Questions at the interface of a nanobody and a carrier protein

The target is a carrier domain-containing protein from Actinomycetes, possibly one domain of a longer chain: MSDQPTTAPVTAESIEQALLSFLEERTKTAVPPTQDLFASGLVSSMFAMELVVHLEQHYEVAIVGADLKLDNFRTVRQMTELVLRLRDASAAVGGA
The binder is a nanobody, and this is the starting design: QVQLVESGGGLVQPRGSLRLSCAASGFVDMILQMSWYRQAPGKEREMVSTIEIVTGKTNYSDSVKGRFTISRDNAKNTVYLHMNSLKPEDTAVYYCNAALFRGQPWGQGTQVTVSS

Predicted starting complex, target first:
């Protein structure tokens, strides 16, 4: 029985690169992984709400409760860590 | 959760000024934007002003632009609405609203009455 998708594995590096590309396309600005997206003005409150939905749909995770705080979305690196943590929690429940 | 408490409403003469306050408490690090809305008797609730919490970027409805100023004090988790050149048509209940990543809690409202 195979749990592996036919696509490239989901790793910290793959999540980070995908998010950097997504943000560069939307902002037309090269975005370092440690750039504060809110303080720089690159991400508005409306775009932030879109980011939550994007992460949930693309990585098949649920972002709820205390995870919906600004520091989890402030940088690409922080969003990468959030997604990895949520995917690990999901895999632990499903995989036993 | 996030709780919002407005204060500072009252009775004021035309061309007068008033400052409203909205104090936020609870999980305030979830707040992306704070806003003032108002609802006059028999009217729909309408946006007055907004402020992005991190950048301080503001927006105003056309009806208040140039007369009202929204500002924030992040240390107190409080947003203000400075209202100048008040008109009878500004009479309404003013509501504070917070935009979270998910959810939009409201305050109880504070009455502003501009008497001719």
């Amino acid at each position: 029985m195979s749990d592996q998708p036919t696509t490239a594995p989901v790793t910290a590096e793959s999540i980070e690169q995908a998010l950097l590309s997504f943000l560069e396309e939307r902002t037309k600005t090269a975005v370092p992984p440690t750039q504060d997206l809110f303080a720089s003005g690159l991400v508005s409150s409306m775009f932030a709400m879109e980011l939550v939905v994007h992460l949930e749909q693309h990585y098949e995770v649920a972002i709820v409760g205390a995870d919906l705080k600004l520091d989890n979305f402030r940088t690409v690196r922080q969003m990468t860590e959030l997604v990895l943590r949520l995917r690990d929690a999901s895999a632990a429940v499903g995989g036993a | 959760q996030v709780q919002l408490v407005e204060s500072g409403g009252g009775l004021v003469q035309p061309r007068g000024s008033l400052r409203l306050s909205c104090a936020a408490s609870g999980f305030v690090d979830m707040i992306l934007q704070m806003s003032w809305y108002r609802q006059a008797p028999g009217k729909e609730r309408e946006m007055v002003s907004t402020i992005e919490i991190v950048t301080g970027k503001t927006n105003y409805s056309d009806s208040v632009k140039g007369r009202f100023t929204i500002s924030r004090d992040n240390a107190k988790n409080t947003v203000y609405l400075h209202m100048n050149s008040l008109k009878p048509e500004d009479t309404a209940v003013y509501y504070c609203n917070a935009a979270l990543f998910r959810g939009q809690p409201w305050g109880q409202g504070t009455q502003v009455t501009v008497s001719s």

Where do they meet? On the target, the site combines helical residues (Phe38, Ala39, Ser45, Ala48, Met49, Val52, Glu56, Leu70, Phe73, Arg74) with loop residues (Gly41, Ile63 to Ala66, Leu68, Lys69). Much of it is greasy, with a few charges among the rest. On the binder, numbered simply along the chain, three loops do the touching. In CDR1, Asp29 pairs backbone to backbone with target Leu70, Met30 rests on Leu68, and Leu32 meets Phe38, Ser45 and Ala48. In CDR2, Val54 covers Phe38, Ala39 and Leu70. In CDR3, Phe101 reaches seven target residues, while Arg102 forms a salt bridge with Glu56 and hydrogen-bonds to the backbone of Ile63.

Everything that follows, structures and outcomes alike, is computed from predicted models of the interface, not measured. Each mutant is compared with the baseline, the best design so far, and replaces it only if it is predicted to do better.

Gain, loss or no change from p.Ile31Lys/p.Phe101Tyr? In CDR1, Ile31 has no steady target contact; in CDR3, Phe101 sits against Phe38, Ala48, Val52, Leu68, Lys69, Leu70 and Phe73. A large loss, by prediction. The model no longer places either new side chain with confidence. Perhaps tyrosine's polar hydroxyl suits so greasy a patch poorly, but the added lysine may share the blame.

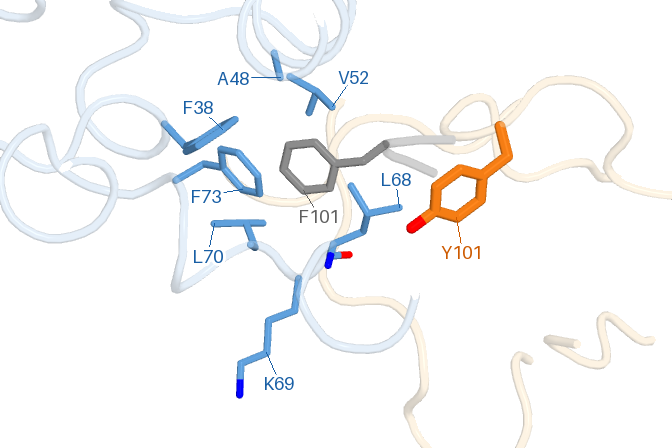
Close-up of p.Phe101Tyr laid onto the starting design's pose, with the old side chain gray, the new one orange, and target residues including Phe38, Val52 and Phe73 blue. Here and below, any dashes link polar atoms that lie close in one sampled model; the text counts only contacts that most of the models share.

Is the p.Leu32Asp/p.Phe101Asp mutant predicted to bind the target less well than the baseline? Leu32 covers target Phe38, Ser45 and Ala48, and Phe101 holds its seven contacts. Yes, far less well, the model predicts, and neither aspartate gets a trustworthy position. The likely reason is charge: two acids now face a mostly greasy surface.

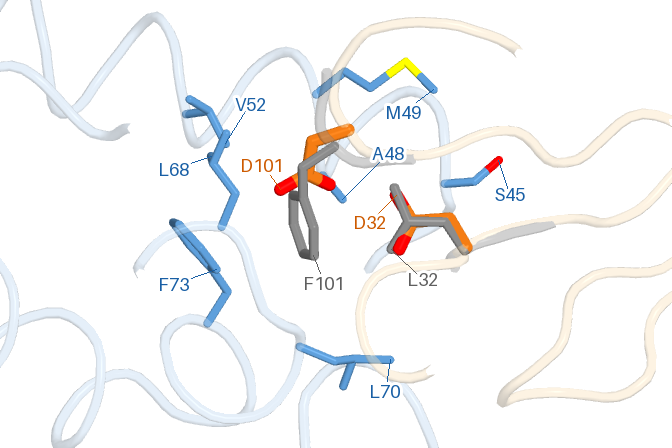
Close-up of p.Leu32Asp/p.Phe101Asp laid onto the earlier pose, with target residues including Ser45, Ala48, Val52 and Phe73.

Tell me plainly whether p.Phe101Ala helps or harms the binder's predicted binding. This swap stands alone, trimming the phenyl ring to a single methyl group. It harms, and heavily. No reliable contacts remain to be read for Ala101. Size is the natural suspect, since alanine is too small to cover what phenylalanine covers.

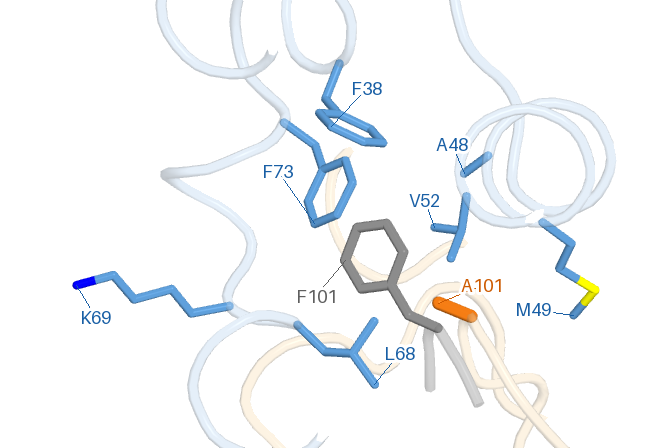
Close-up of p.Phe101Ala, with target residues including Phe38, Ala48, Val52 and Phe73.

Does the p.Phe101Trp/p.Arg102Leu mutant retain less predicted affinity for the target than the baseline? Phe101 brings its broad greasy contact, and Arg102 its salt bridge with target Glu56 and its bond to the Ile63 backbone. It retains much less, and the modelled interface is uncertain at both positions. Leucine has no charge to offer Glu56, which probably hurts; whether the larger tryptophan also hurts cannot be separated here.

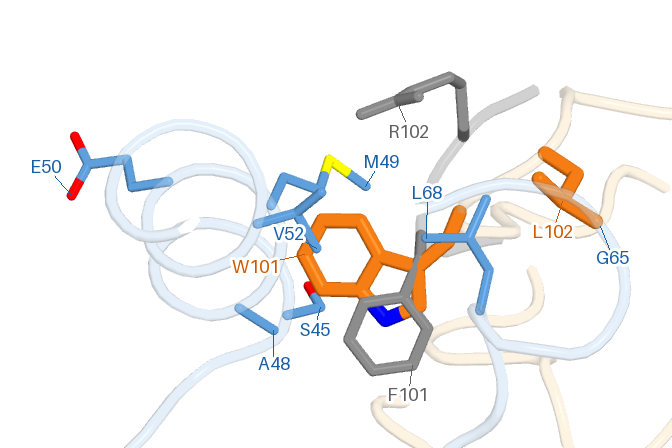
Close-up of p.Phe101Trp/p.Arg102Leu laid onto the earlier pose, with target residues including Ala48, Val52 and Leu68.

Now p.Thr55Val/p.Leu100Val/p.Arg102Leu: good idea or bad idea for predicted binding? Thr55 in CDR2 only grazes target Phe38, Ala39 and Gly41, Leu100 in CDR3 only grazes Met49, and Arg102 is the salt-bridge residue. A bad idea, with a steep predicted drop. None of the three new side chains is placed dependably. Losing the positive charge opposite Glu56 is a plausible cause, though three swaps arrive together.

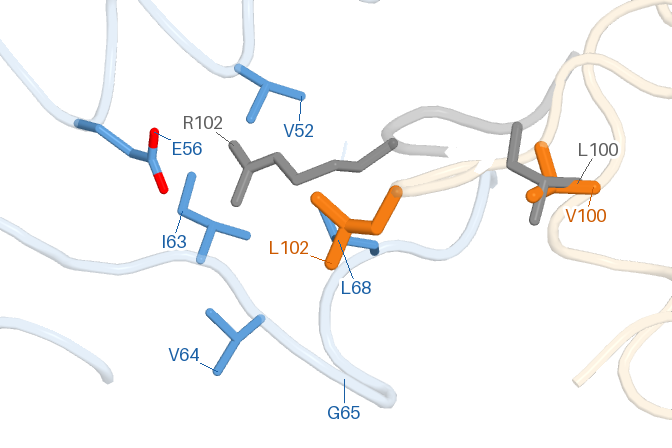
Close-up of p.Leu100Val and p.Arg102Leu laid onto the earlier pose, with target residues including Glu56, Ile63 and Leu68.

Comment on whether p.Leu32Phe favours or disfavours predicted binding to the target. Leu32 lies against Phe38, Ser45 and Ala48, and this is a single swap from one greasy side chain to a bulkier one. It disfavours binding, the prediction says, though less drastically than the mutants before it. Phe32 keeps all three contacts, and binder Gln104 even gains Met49. The contact list doesn't explain the loss; extra bulk is one possibility.

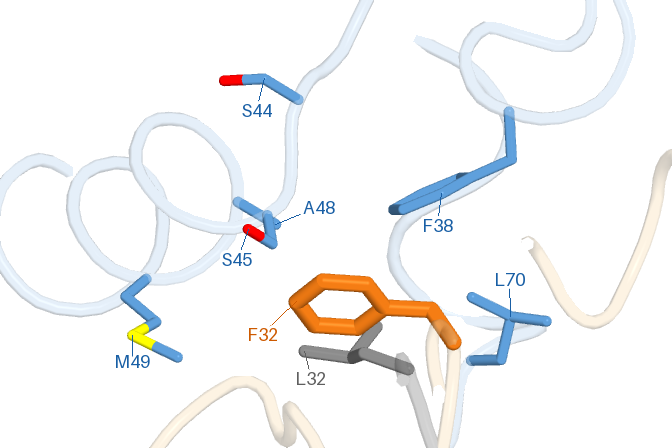
Close-up of p.Leu32Phe, with target residues including Phe38, Ser45 and Ala48.

Gain, loss or no change from p.Leu32Glu? The same leucine, with the same three neighbours, now gives way to an acid. The predicted loss is large, and the model has no settled place for Glu32. A charged side chain is probably a poor partner for Phe38 and Ala48, and here no second swap clouds the reading.

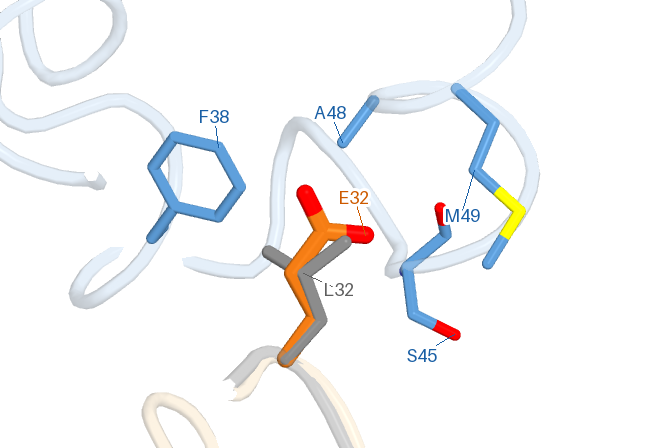
Close-up of p.Leu32Glu laid onto the earlier pose, with target residues Phe38, Ser45, Ala48 and Met49.

Is the p.Val54Gly/p.Thr55Asn mutant predicted to bind the target less well than the baseline? Val54 covers target Phe38, Ala39 and Leu70, while its neighbour Thr55 makes only glancing contact. No, it is predicted to bind better, and it becomes the new baseline. Gly54 merely grazes its old partners, but Asn55 now rests on Ala39 and binder Asp29 reaches Lys69, even as Phe101 lets go of Phe38. The larger, polar asparagine may compensate for the missing valine, but the pair can't be split here.

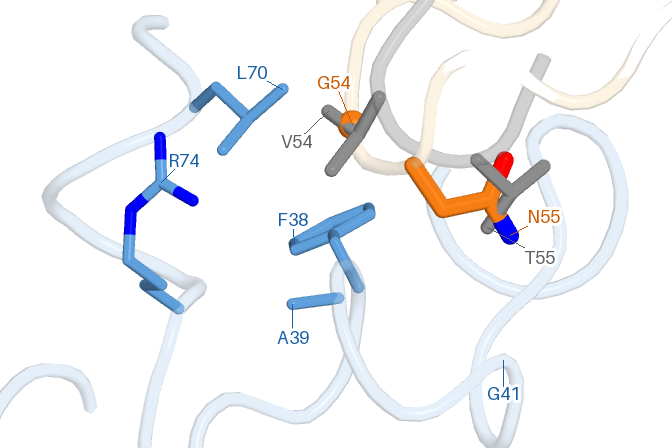
Close-up of p.Val54Gly/p.Thr55Asn, with target residues including Phe38, Ala39 and Leu70.

Tell me plainly whether p.Glu52Gly/p.Phe101His/p.Arg102Gly helps or harms predicted binding. Glu52 in CDR2 grazes target Ser45; Phe101 still covers six residues; Arg102 holds Glu56 and the Ile63 backbone and also touches Leu68. It harms, with a large predicted loss and no dependable placement for any of the three. Glycine has no side chain to replace arginine's charge, a likely part of the trouble.

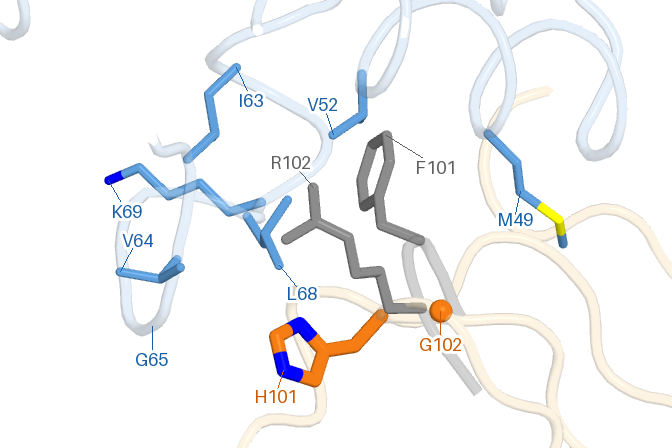
Close-up of p.Phe101His and p.Arg102Gly laid onto the earlier pose, with target residues including Val52, Ile63 and Leu68.

Does the p.Lys57Arg/p.Gly103Asn mutant retain less predicted affinity than the baseline? Neither Lys57 in CDR2 nor Gly103 in CDR3 has a steady target contact. Yes, it retains less. The new residues make no steady contact either, yet others shift: Leu32 gains Leu70 but loses Ala48, Glu52 hydrogen-bonds to Ser45, and Asp29 loses Lys69. That mixture doesn't settle the cause.

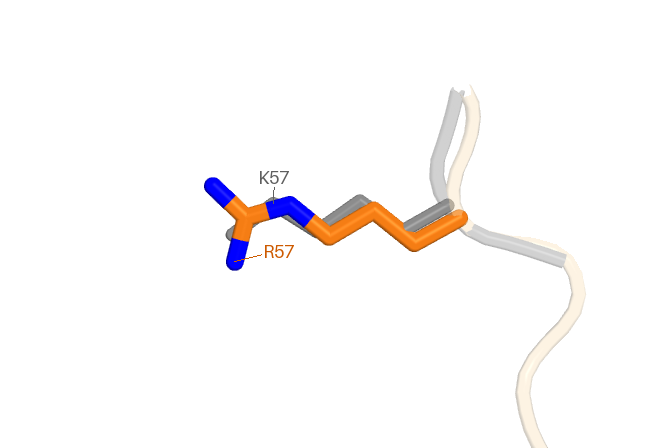
Close-up of p.Lys57Arg, where no target residue is close enough to be drawn.

And p.Gln33Glu/p.Ala99Ile: good idea or bad idea? Gln33 in CDR1 grazes target Ser45, and Ala99 in CDR3 grazes Met49. Neither, really; predicted binding holds about steady, and the baseline stays. Glu33 hydrogen-bonds to Ser45 and Ile99 touches it too, while Leu32 loses Met49. Perhaps the gains and the loss offset each other.

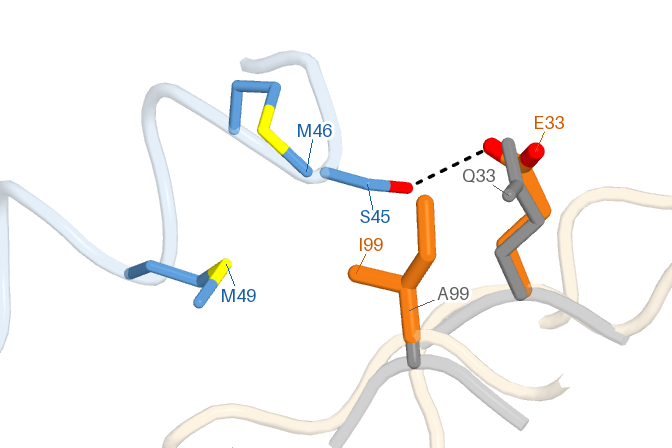
Close-up of p.Gln33Glu/p.Ala99Ile, with target residues Ser45, Met46 and Met49.

Comment on whether p.Asp29Ile/p.Leu100Phe favours or disfavours predicted binding. Asp29 touches target Lys69 and pairs with Leu70 through its backbone; Leu100 grazes Met49. It strongly disfavours binding in the prediction, with both new residues left in doubt. Isoleucine cannot offer Lys69 a negative charge, which may matter, but the larger Phe100 is just as much a suspect.

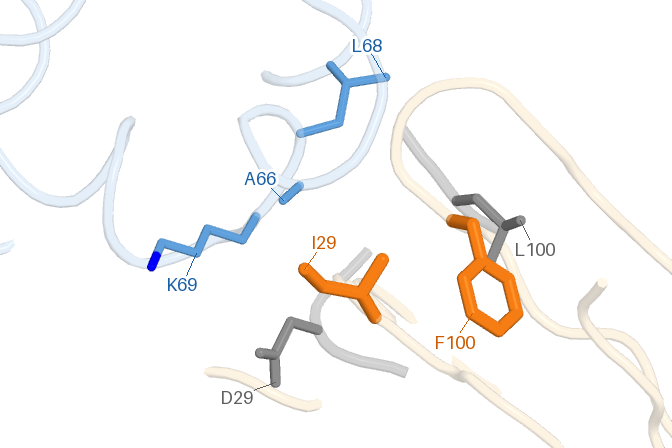
Close-up of p.Asp29Ile/p.Leu100Phe laid onto the earlier pose, with target residues Ala66, Leu68 and Lys69.

Gain, loss or no change from p.Leu32Trp/p.Gln33Leu? Leu32 now covers Phe38, Ser45, Ala48 and Met49, beside Gln33's light touch on Ser45. A large predicted loss. Oddly, Trp32 makes many contacts: Ala48, Met49, Val52, Leu70 and Phe73, plus hydrogen bonds with Ser45 and the Leu68 backbone. But Asp29 loses Lys69, Asn55 loses Ala39 and Phe101 loses Ala48, though it gains Val53. Tryptophan's bulk may be displacing its neighbours.

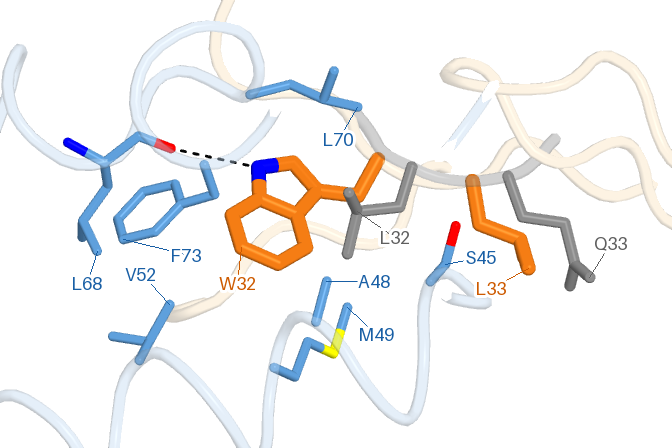
Close-up of p.Leu32Trp/p.Gln33Leu, with target residues including Ser45, Ala48, Val52 and Phe73.

Is the p.Gln33Glu/p.Phe101Leu/p.Gln104Ile mutant predicted to bind less well than the baseline? Gln33 grazes target Ser45, Phe101 covers Ala48, Val52, Leu68, Lys69, Leu70 and Phe73, and Gln104 in CDR3 grazes Met49. No, it is predicted to bind better, and it is the new baseline. Leu101 keeps every one of those contacts but Ala48, Ile104 sits firmly on Met49, and binder Phe27 now reaches Ala66, Leu68 and Lys69. A greasy side chain probably suits Met49 better than a polar one, though no single swap earns the credit.

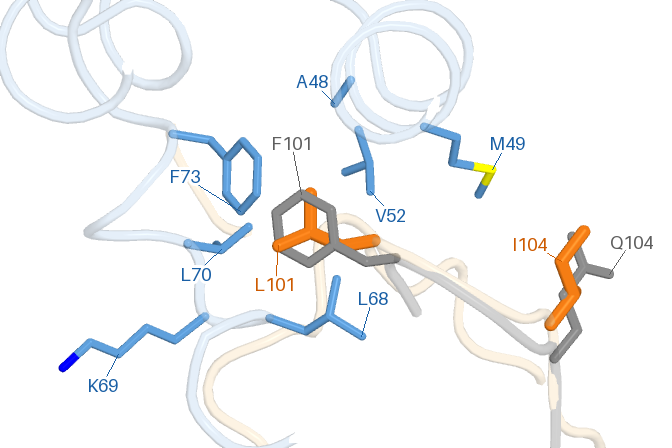
Close-up of p.Phe101Leu/p.Gln104Ile, with target residues including Met49, Val52, Leu68 and Phe73.

Tell me plainly whether p.Glu33Thr/p.Leu101Ile helps or harms predicted binding. Glu33 grazes Ser45, and Leu101 covers Val52, Leu68, Lys69, Leu70 and Phe73. It harms, by a large predicted margin. Thr33 hydrogen-bonds to Ser45 and Ile101 drops only Lys69, but Phe27 loses all three of its contacts. Leucine and isoleucine match in size and greasiness, so simple chemistry doesn't explain the fall.

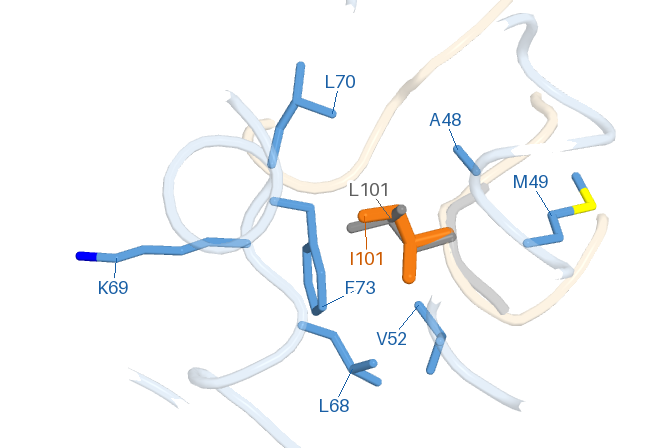
Close-up of p.Leu101Ile, with target residues including Val52, Leu68, Leu70 and Phe73.

Does the p.Gly54Val mutant retain less predicted affinity than the baseline? Gly54 only grazes target Phe38 and Ala39, and this lone swap restores the starting valine, now beside Asn55. No, it is predicted to hold more, and it becomes the baseline. Val54 sits against Phe38, Ala39 and Arg74, while Leu32 gives up Met49. Valine's greasy side chain likely covers surface that glycine leaves bare.

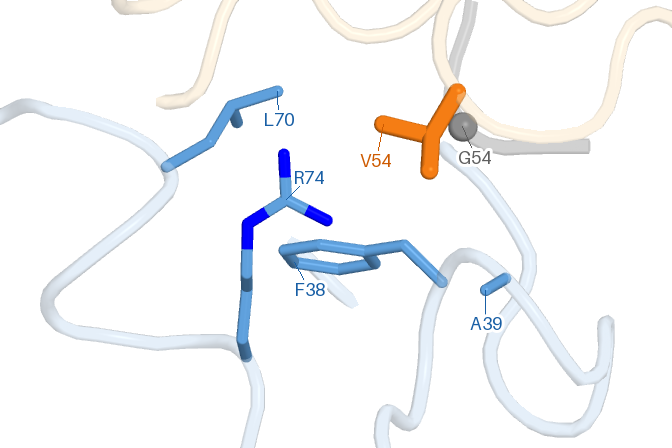
Close-up of p.Gly54Val, with target residues Phe38, Ala39, Leu70 and Arg74.

What of p.Ile31Thr/p.Arg102Tyr/p.Ile104Val, good idea or bad? Ile31 grazes Leu70, Arg102 holds Glu56, the Ile63 backbone and Leu68, and Ile104 rests on Met49. Bad; predicted binding falls sharply, and the model is unsure of all three replacements. Tyrosine lacks arginine's positive charge, a probable contributor among the three swaps.

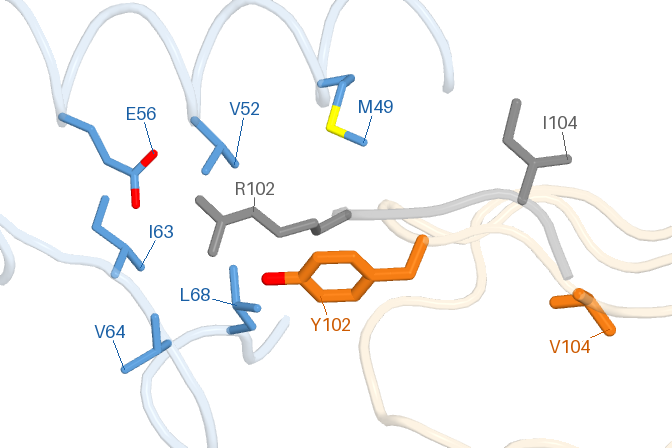
Close-up of p.Arg102Tyr/p.Ile104Val laid onto the earlier pose, with target residues including Met49, Glu56 and Ile63.

Comment on whether p.Glu33Asn/p.Leu100Phe favours or disfavours predicted binding. Glu33 rests on Ser45, and Leu100 grazes Met49. It is predicted to disfavour binding, and the loss is large. Asn33 keeps Ser45 and adds a hydrogen bond, Phe100 still grazes Met49, and Met30, Glu52 and Leu101 gain contacts with Lys69, Ser45 and Ala48. Phe27, however, loses Ala66, Leu68 and Lys69, which may outweigh those gains.

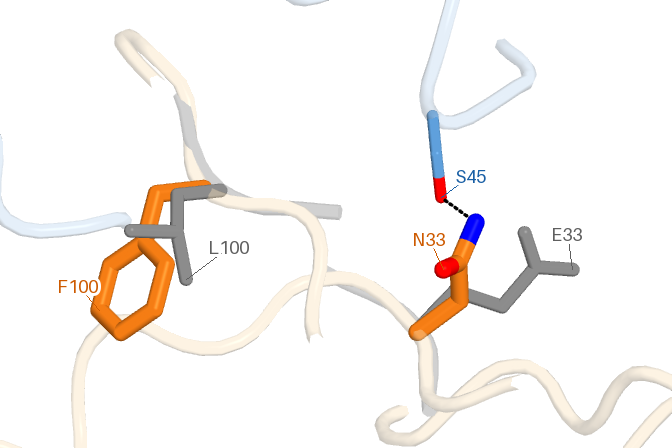
Close-up of p.Glu33Asn/p.Leu100Phe, with target residue Ser45.

Gain, loss or no change from p.Leu100Ile/p.Gly103Ala? Both old residues merely graze target Met49. A large loss, again by prediction. Both new residues graze Met49 just as before, and Leu101 gains Ala48, but Phe27 once more loses its three contacts. Why such small swaps should cost so much, the contacts don't say.

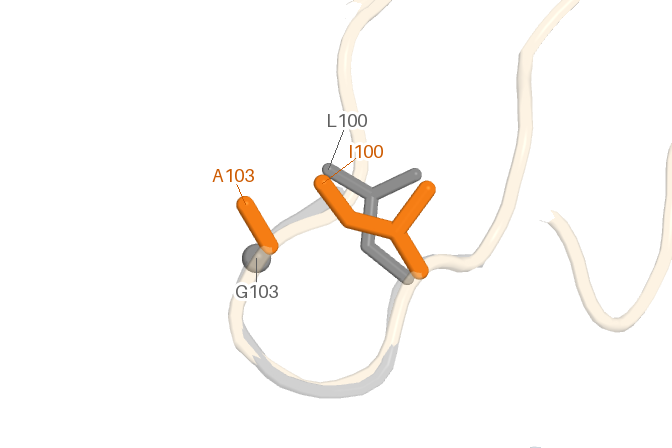
Close-up of p.Leu100Ile/p.Gly103Ala, where no target residue is close enough to be drawn.

The questions end here, and the p.Gly54Val mutant is the overall best. It differs from the start by p.Gln33Glu/p.Thr55Asn/p.Phe101Leu/p.Gln104Ile and is predicted to bind far better, through a confidently modelled interface. Its sequence: QVQLVESGGGLVQPRGSLRLSCAASGFVDMILEMSWYRQAPGKEREMVSTIEIVNGKTNYSDSVKGRFTISRDNAKNTVYLHMNSLKPEDTAVYYCNAALLRGIPWGQGTQVTVSS

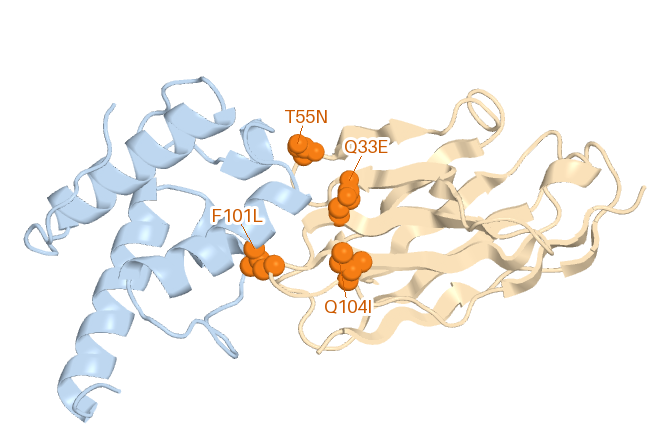
The whole final complex, with the target pale blue, the binder pale orange, and the side chains that differ from the start shown as orange spheres.

So what does this target want from a binder? The predictions favor a greasy side chain of middling size at position 101, facing Val52, Leu68, Leu70 and Phe73. Phenylalanine serves at the start and leucine in the best design; alanine alone costs a great deal, and tyrosine, aspartate, tryptophan, histidine and isoleucine all lose in company with other swaps. Position 32 favors leucine, against Phe38, Ser45, Ala48 and Leu70: phenylalanine alone is predicted to be worse, glutamate alone far worse.

Position 102 appears to need arginine, for Glu56 and the Ile63 backbone. Leucine, glycine and tyrosine all fare badly there in the predictions, though never as lone swaps. Position 54 favors valine over glycine when Asn55 is beside it, and Asn55 itself touches Ala39 and hydrogen-bonds to the Phe38 backbone.

Other lessons are softer. Ile104 on Met49, Glu33 on Ser45 and Phe27 on Ala66, Leu68 and Lys69 all belong to the best design, but none is tested alone. Leu100 is best left as it is, since every mutant that changes it is predicted to lose, always with other swaps present. Above all, the predictions favor keeping acids away from the greasy patch and keeping the charge that faces Glu56, and they warn against assuming that more contacts mean better predicted binding.